User: The target is a bacterial quercetin dioxygenase-like cupin family protein: MKRLVLAAASLLPVFAACAQQAPQAQEQQMRIQRNGSQPSQKGPADWFTGSVRIDPLTIAEDPRFGVASVTFEPGARTAWHTHPLGQTLIVTAGLGWTQCEGEAVVEIRPGDVIWCPPGHRHWHGASPGSAMTHIAIQESLNGKMVEWFEHVPDAVYLAGPAEAR
The starting binder is a nanobody: QVQLQESGGGLVQAGGSLRLSCTASGRIKSIFAMGWFRQAPGKEREFVATVRWSDDRTDYADSVKGRFTISRDNAKNTVYLQMNSLKPEDTAVYYCAASDNFFGRIRRYYGYWGQGTQVTVSS

Computed backbone of the complex, before any changes:
């Protein structure tokens, strides 16, 4: 009475035979975009309060995501906006504030990852006393990434998180 | 929504010039950049030039640098493509496009398109 079951081994050759398909695309070379090799962009006043610098990071040939590093000077922030497929933020430096509509303002710090759900109005930016940089990642839906609404007034912005400062 | 309307295409001899225009209407505040793509028969649509709505920063495909100039008139919500020293290789349908984002050359991220205007450069 030994447990020698053969049946499991006979399935693997069939998978190899079923894998014959059109040749795979040619392997592409690794690409590096060096820091400082691309010009920065100013955040438009229609979409931002205060001084904002945008550094696009997408270098793939036909990427599915838009990726940028966005730096906010103290007190600077986005207008209220939505993303049709949501937005991920990754804080890389400084001290930030963010809010989804209907929720409290929260503080965000380097290493934090923030998910803003599709269609929900939100804003993000630096704290009043400190700059902030985050990576922003969003997909497009039929070529559209964002819808912008009104600027965030100082009164709303300065309400701040309960544990701010 | 944003609607885009091109004009100015036509037939021209090699070495000649044309000026394309594109006027935007609708939700203009949604526009970050406007520009031009082109499609030759049997080819994929390719980037030609773009101009940013807020600060007039431009970008050009290598194949048109020094020959084509993009500009805009924000009072008229219009961009122009001045095409000089035209070559037979510039023959294509030229599409005006607008983007709500800052990702420049990426065709996938242009959500607004015109109907296209034919440019034909004869040798």
């Amino acid at each position: 009475m030994k447990r020698l079951v053969l049946a499991a081994a006979s399935l693997l050759p069939v998978f190899a035979a079923c894998a014959q398909q059109a040749p795979q695309a040619q392997e592409q070379q690794m690409r590096i975009q060096r820091n400082g090799s691309q010009p920065s962009q100013k955040g438009p006043a229609d979409w931002f309060t205060g001084s904002v610098r945008i550094d696009p990071l997408t270098i793939a040939e036909d990427p599915r995501f838009g990726v940028a590093s966005v730096t906010f000077e103290p007190g600077a922030r986005t207008a209220w906006h939505t993303h049709p497929l949501g937005q991920t933020l990754i804080v890389t430096a400084g001290l930030g504030w963010t809010q989804c509509e209907g929720e409290a303002v929260v503080e965000i710090r380097p290493g934090d990852v923030i998910w803003c759900p599709p269609g929900h109005r939100h804003w993000h930016g630096a704290s009043p006393g400190s700059a902030m940089t985050h990576i922003a990642i969003q997909e497009s839906l039929n070529g559209k990434m964002v819808e912008w609404f009104e600027h965030v007034p100082d009164a709303v912005y300065l309400a701040g998180p309960a544990e701010a400062r | 929504q944003v609607q885009l309307q091109e004009s100015g295409g036509g037939l021209v001899q090699a070495g000649g010039s044309l000026r394309l225009s594109c006027t935007a209407s609708g939700r203009i505040k949604s526009i970050f950049a406007m520009g031009w793509f082109r499609q030759a028969p049997g080819k994929e649509r390719e980037f030609v030039a773009t101009v940013r709505w807020s600060d007039d920063r431009t970008d050009y495909a290598d194949s048109v640098k020094g020959r084509f100039t993009i500009s805009r008139d924000n009072a008229k919500n219009t961009v122009y493509l001045q095409m000089n020293s035209l070559k037979p290789e510039d023959t294509a349908v030229y599409y005006c496009a607008a983007s709500d984002n800052f990702f420049g050359r990426i065709r996938r991220y242009y959500g607004y398109w015109g109907q296209g205007t034919q440019v034909t450069v004869s040798s």
Where do they meet?

Reply: The binder's CDR3 lies across target strands and loops around Asp62 to Ala68 and Gly143 to Val146. CDR1 reaches the target's Trp47 and Glu147, and CDR2 its Gln41. Numbering is sequential along each chain, without an antibody scheme. All structures, and all gains or losses in binding, are computed rather than measured. Each round changes the best binder so far, called the reference.

User: What is the expected outcome of F32K+D100I+G111Y?

Reply: Probably much weaker binding. No reliable pose emerges. In the reference, Phe32 rests on the target's Pro44 and Trp47, while Asp100 and Gly111 hydrogen-bond to its backbone. Isoleucine's side chain cannot hydrogen-bond and tyrosine may crowd the loop, but the three effects are inseparable.

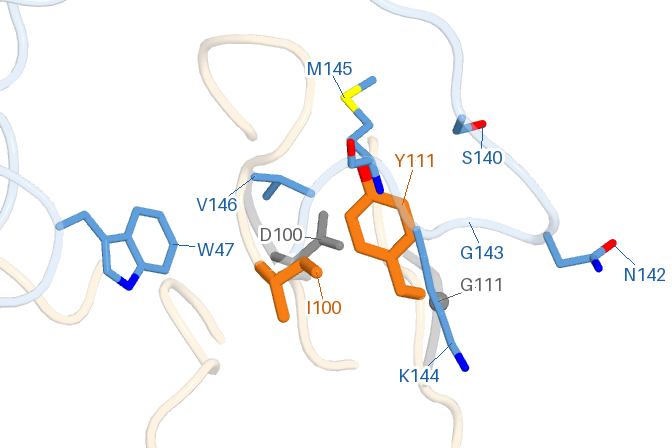
D100I+G111Y laid onto the reference pose near target Gly143 to Val146, with old side chains gray, new ones orange and target residues blue. Each close-up shows one of several predicted models, with close polar atoms joined by dashes; a bond that most other predictions lack is treated as absent in the text.

User: Does S54K+D100N hurt binding?

Reply: Yes, it is predicted to. Lys54 in CDR2 gains a salt bridge to target Asp46. However, Asn100 keeps only the hydrogen bond to target Val146, losing aspartate's bond to Met145 and its packing, which may outweigh the gain.

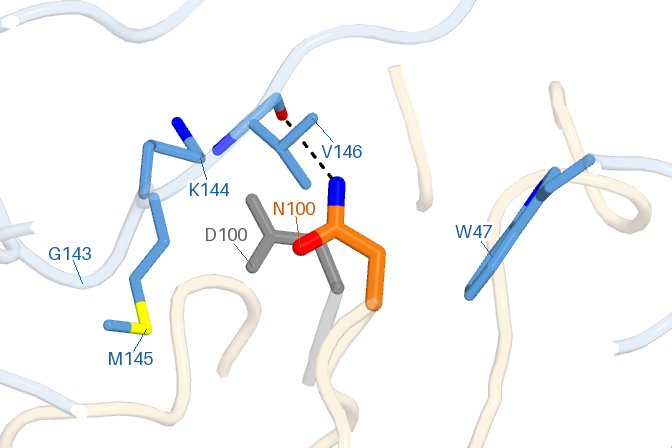
D100N beside target Lys144, Met145 and Val146.

User: Is F103P+Y112W worse than the reference?

Reply: Yes, worse in the model. Phe103 covers a largely nonpolar target patch of Pro56, Gly66 to Ala68 and Met145, where proline makes no lasting contact. Trp112 meets target Lys144 as tyrosine does, so the missing phenyl ring is the likelier cause.

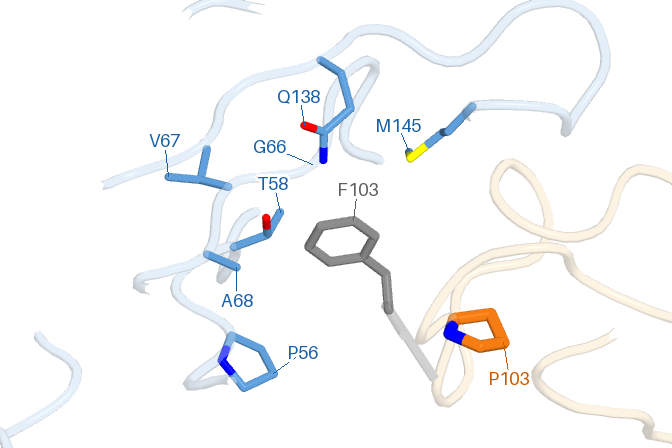
F103P near target Pro56, Gly66, Ala68 and Met145.

User: If I order F32W+R108L+G111D, should I expect better or worse binding?

Reply: Much worse; the prediction finds no dependable pose. Leucine cannot reproduce Arg108's salt bridge to target Asp62. The larger ring at binder position 32 and the added charge at 111 may also contribute.

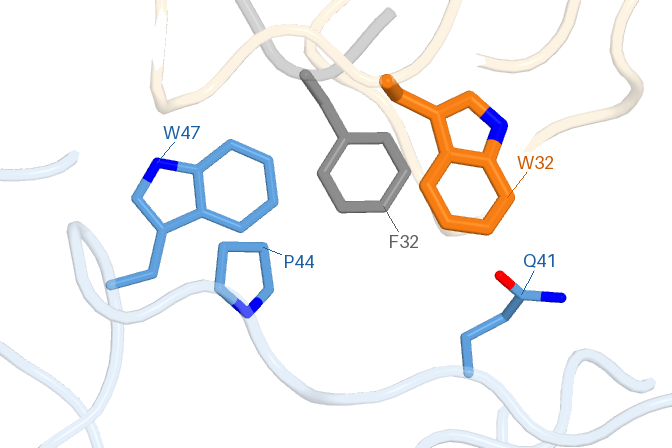
F32W beside target Pro44 and Trp47.

User: What should D100S+F102W+Y109H do?

Reply: Probably improve binding, so it becomes the reference. The pose shifts, and Trp102 lies against target Pro63, Phe65 and Met145, whereas phenylalanine touches Ile54 and Ala68. His109 holds only target Pro63 among tyrosine's partners, and Ser100 bonds to the target's Met145 backbone. CDR1 gains contacts with target Trp148 and Phe149. The new seating may matter more than any single change.

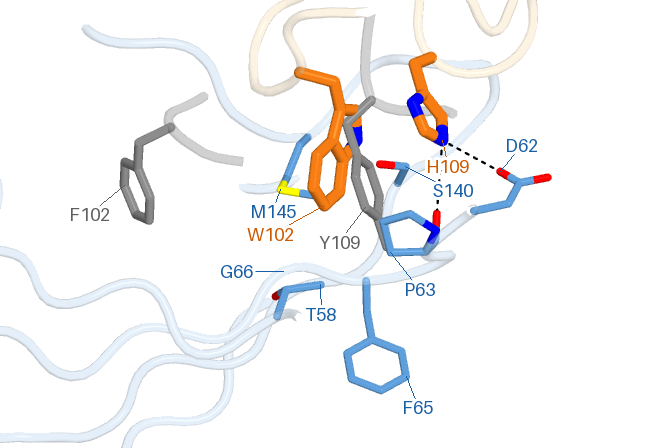
Y109H+F102W near target Pro63, Phe65 and Met145.

User: Does S30N+N101S weaken binding?

Reply: No, it is predicted to help, and both changes carry forward. Asn30 keeps serine's hydrogen bond to the target's Trp148 backbone and adds packing on Glu147. Ser101 touches target Met145 as before. The binder's Arg27 and Lys29 also gain contacts along that target strand, suggesting a snugger CDR1.

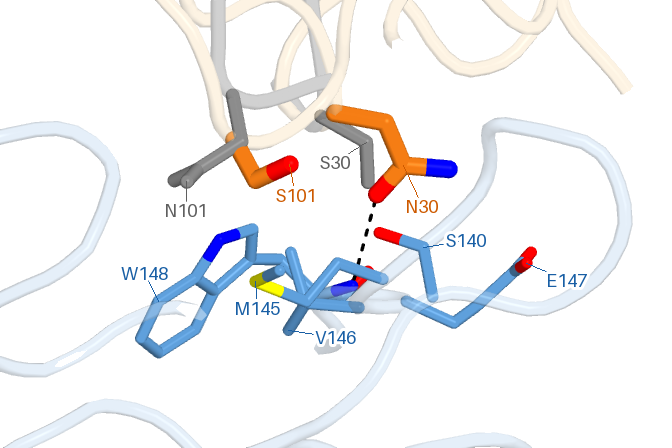
S30N+N101S beside target Met145, Glu147 and Trp148.

User: Is K29I+F32N+R52I worse than that reference?

Reply: No, it is modelled as better and takes over. Ile29 keeps lysine's contacts with target Trp47 and Trp148, nonpolar company that plausibly suits it, but loses a bond to Phe149. Asn32 still touches target Trp47, and Ile52 lets go of Gln41. In CDR3, Ser100 adds a bond to target Val146, and Phe103 gains Thr58 and Pro63 as Trp102 leaves them. No single change can claim the credit.

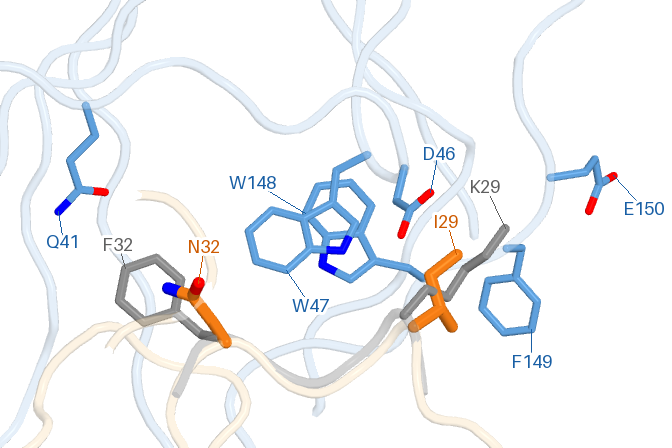
K29I+F32N near target Trp47, Trp148 and Phe149.

User: Would F103Y+I106V+Y110R bind better or worse?

Reply: Far worse, by prediction. The pose moves, and Tyr103 leaves the target's Thr58, Pro63, Phe65 and Met145 for a spot by Ala68 and Gln138. The shorter Val106 loses target Pro63, and position 110 only grazes the target with either residue. CDR3 seems to lose its nonpolar seat.

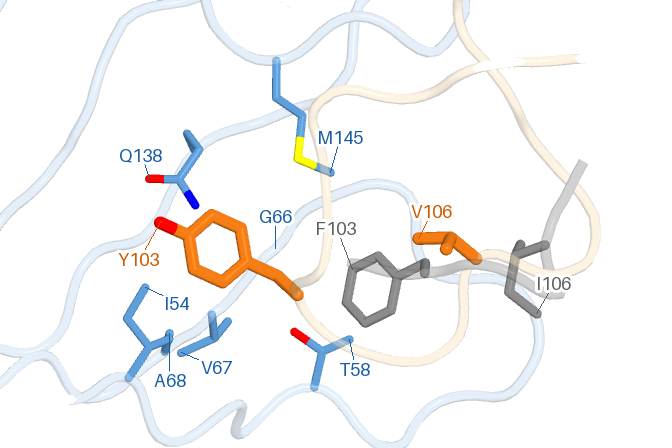
F103Y+I106V, with the old binder laid onto the new pose, near target Thr58, Ala68, Gln138 and Met145.

User: What is expected from S54G+S100N?

Reply: Probably diminished binding. Glycine gives up Ser54's contact with target Pro44. Asn100 keeps both bonds to the target's Met145 and Val146 backbone and adds packing, so the contacts explain little beyond that small CDR2 loss.

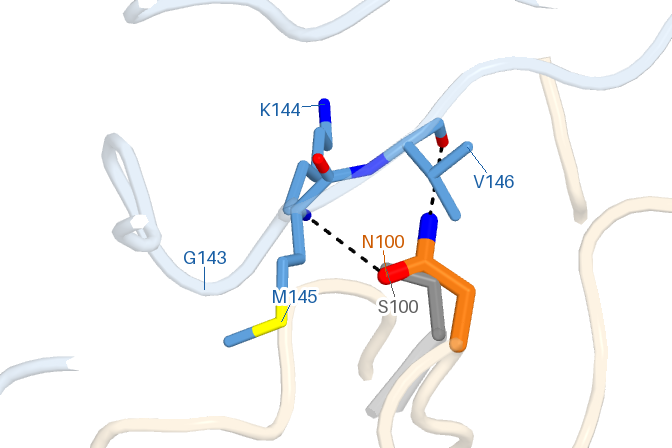
S100N beside target Met145 and Val146.

User: Does R27S+D55G+Y112V hurt?

Reply: Yes, predicted binding falls. Ser27 loses arginine's salt bridge to target Glu147 and its bond to the Trp148 backbone. Gly55 loses a hydrogen bond to target Gln41, and Val112 no longer holds Lys144. All three side chains shrink, apparently out of reach.

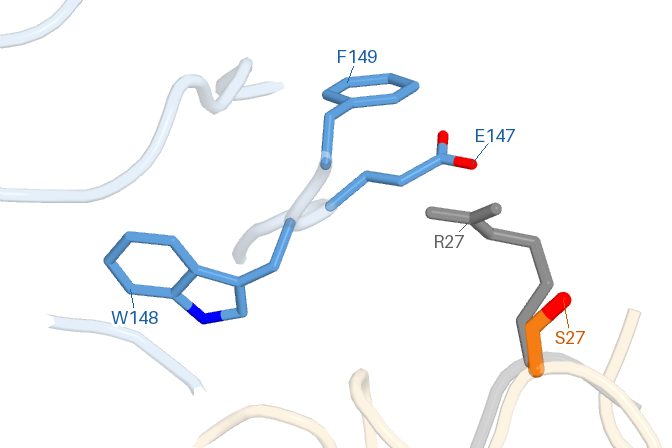
R27S near target Glu147 and Trp148.

User: Is S101T+R108T+G111V worse than the reference?

Reply: Yes, far worse as computed. Thr108 only brushes target Asp62, without the salt bridge, and Val111 leans on target Gly143 in place of glycine's backbone hydrogen bond. Thr101 still touches target Met145, but the pose shifts and Ser100 loses both its bonds. Several polar anchors fail together, which likely explains the drop.

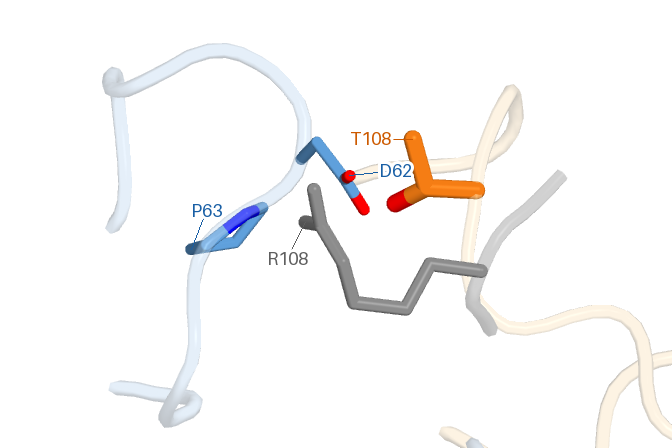
R108T, with the old binder laid onto the new pose, near target Asp62 and Pro63.

User: Should I expect better or worse binding from N30G+S101R?

Reply: Much worse, with no trustworthy pose predicted. Glycine removes the side chain lying on target Glu147, and arginine may be too bulky for Ser101's place against target Met145. Either could be responsible.

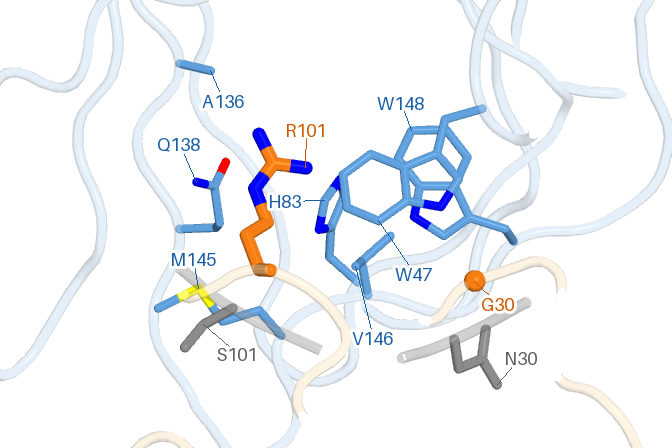
S101R+N30G near target Gln138, Met145 and Trp148.

User: What is the outlook for I29A+G111P+Y112S?

Reply: Probably a large loss of binding. Ala29 scarcely reaches target Trp47 and leaves Trp148, while Ser112 loses Lys144. Pro111 touches target Gly143 without glycine's hydrogen bond, perhaps because proline has no backbone NH and restricts the loop's shape.

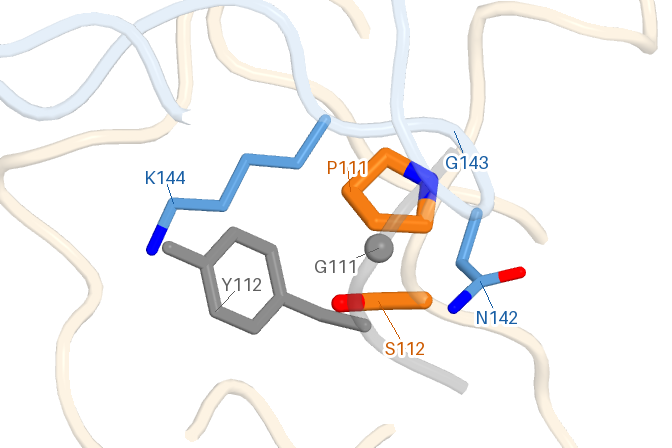
G111P+Y112S beside target Gly143 and Lys144.

User: Does I31R+S54P+Y110S impair binding?

Reply: Yes, severely in the prediction, which settles on no clear pose. The old contacts hardly explain it: Ser54 touches target Pro44, while Ile31 and Tyr110 only skim the target. These residues may help shape the binder's own loops.

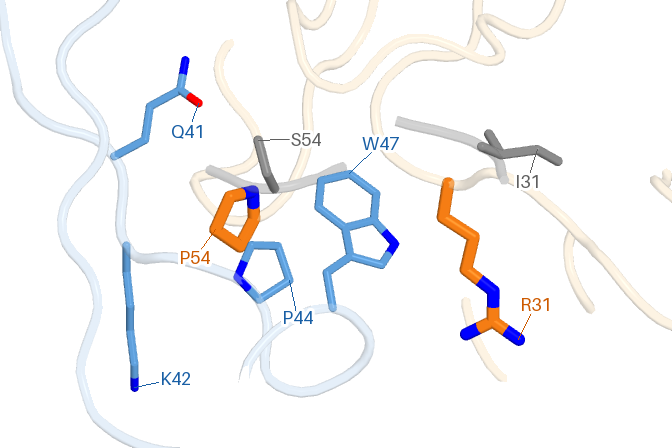
S54P+I31R laid onto the reference pose near target Pro44 and Trp47.

User: Is R108K+G111P+Y112R worse than the reference?

Reply: Yes, it is predicted to be much worse. Lys108 preserves the salt bridge to target Asp62 but drops arginine's contacts with Pro63 and Arg64. Pro111 again lacks the bond to target Gly143, Arg112 loses the similarly charged Lys144, and Ser100's bonds disappear. Keeping the charge at 108 is not enough in this combination.

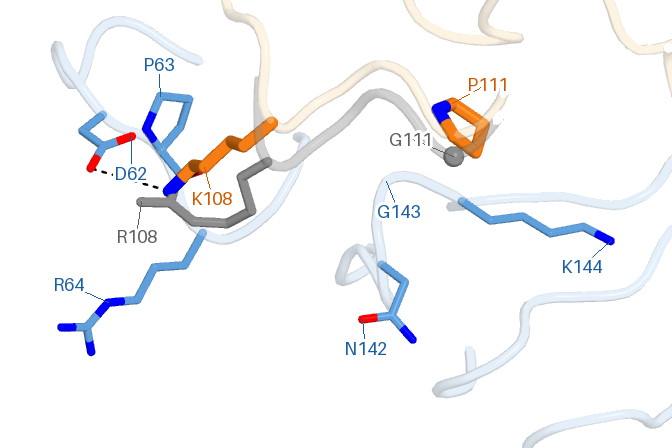
R108K+G111P near target Asp62, Pro63 and Gly143.

User: Would S100D+F103Y+Y112M be a better or worse one to order?

Reply: Worse; modelled binding drops. Asp100 keeps serine's bonds and adds packing on target Lys144 to Val146. Tyr103 hydrogen-bonds to target Thr58 and Val67, though it leaves Phe65, and Met112 loses Lys144. The lost packing, or the cost of burying polar groups, may outweigh the new bonds.

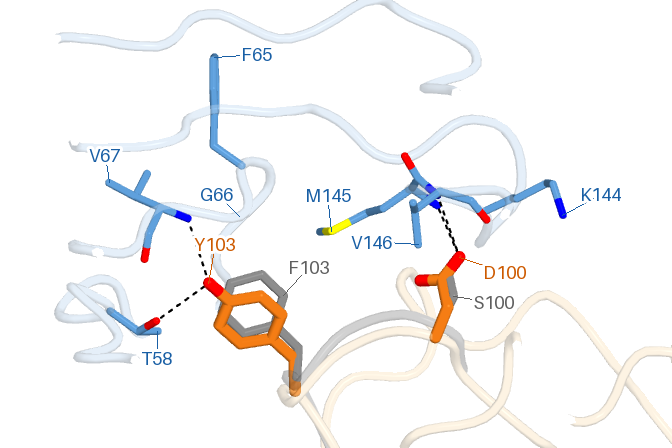
F103Y+S100D near target Thr58, Val67 and Met145.

User: Which design is best overall?

Reply: The one from round seven, predicted to bind far better than the start, with a confidently modelled interface. It carries K29I+S30N+F32N+R52I+D100S+N101S+F102W+Y109H: QVQLQESGGGLVQAGGSLRLSCTASGRIININAMGWFRQAPGKEREFVATVIWSDDRTDYADSVKGRFTISRDNAKNTVYLQMNSLKPEDTAVYYCAASSSWFGRIRRHYGYWGQGTQVTVSS

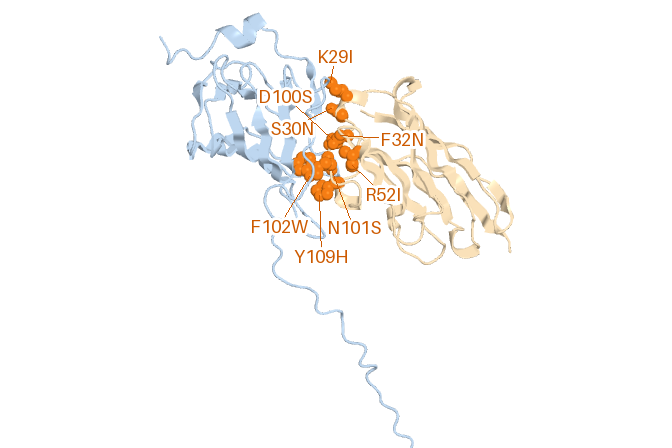
The final complex, with the target pale blue, the binder pale orange and side chains that differ from the start as orange spheres.

User: What does this target want from a binder?

Reply: The predictions favor aromatic rings at the center of CDR3: Trp102 on target Gly66 to Ala68, and Phe103 among target Thr58, Pro63, Phe65 and Met145, with Ile106 also on Pro63. Around them, they favor small polar residues at binder positions 100 and 101 against target Met145 and Val146, Arg108 paired with target Asp62, and His109 bonding to target Pro63 and Ser140. Gly111 supplies a backbone bond to target Gly143, and Tyr112 a ring against Lys144.

In CDR1, they favor Arg27 pairing with target Glu147, nonpolar Ile29 by Trp47 and Trp148, and Asn30 bonding to the Trp148 backbone. In CDR2, Ser54 and Asp55 hold target Pro44 and Gln41.

Every change was tried alongside others, so single-position lessons are inferences. Still, the predictions advise against replacing Gly111, Arg108, Phe103 or Tyr112, putting a bulky residue at 101, or shortening the side chains at 27 and 29.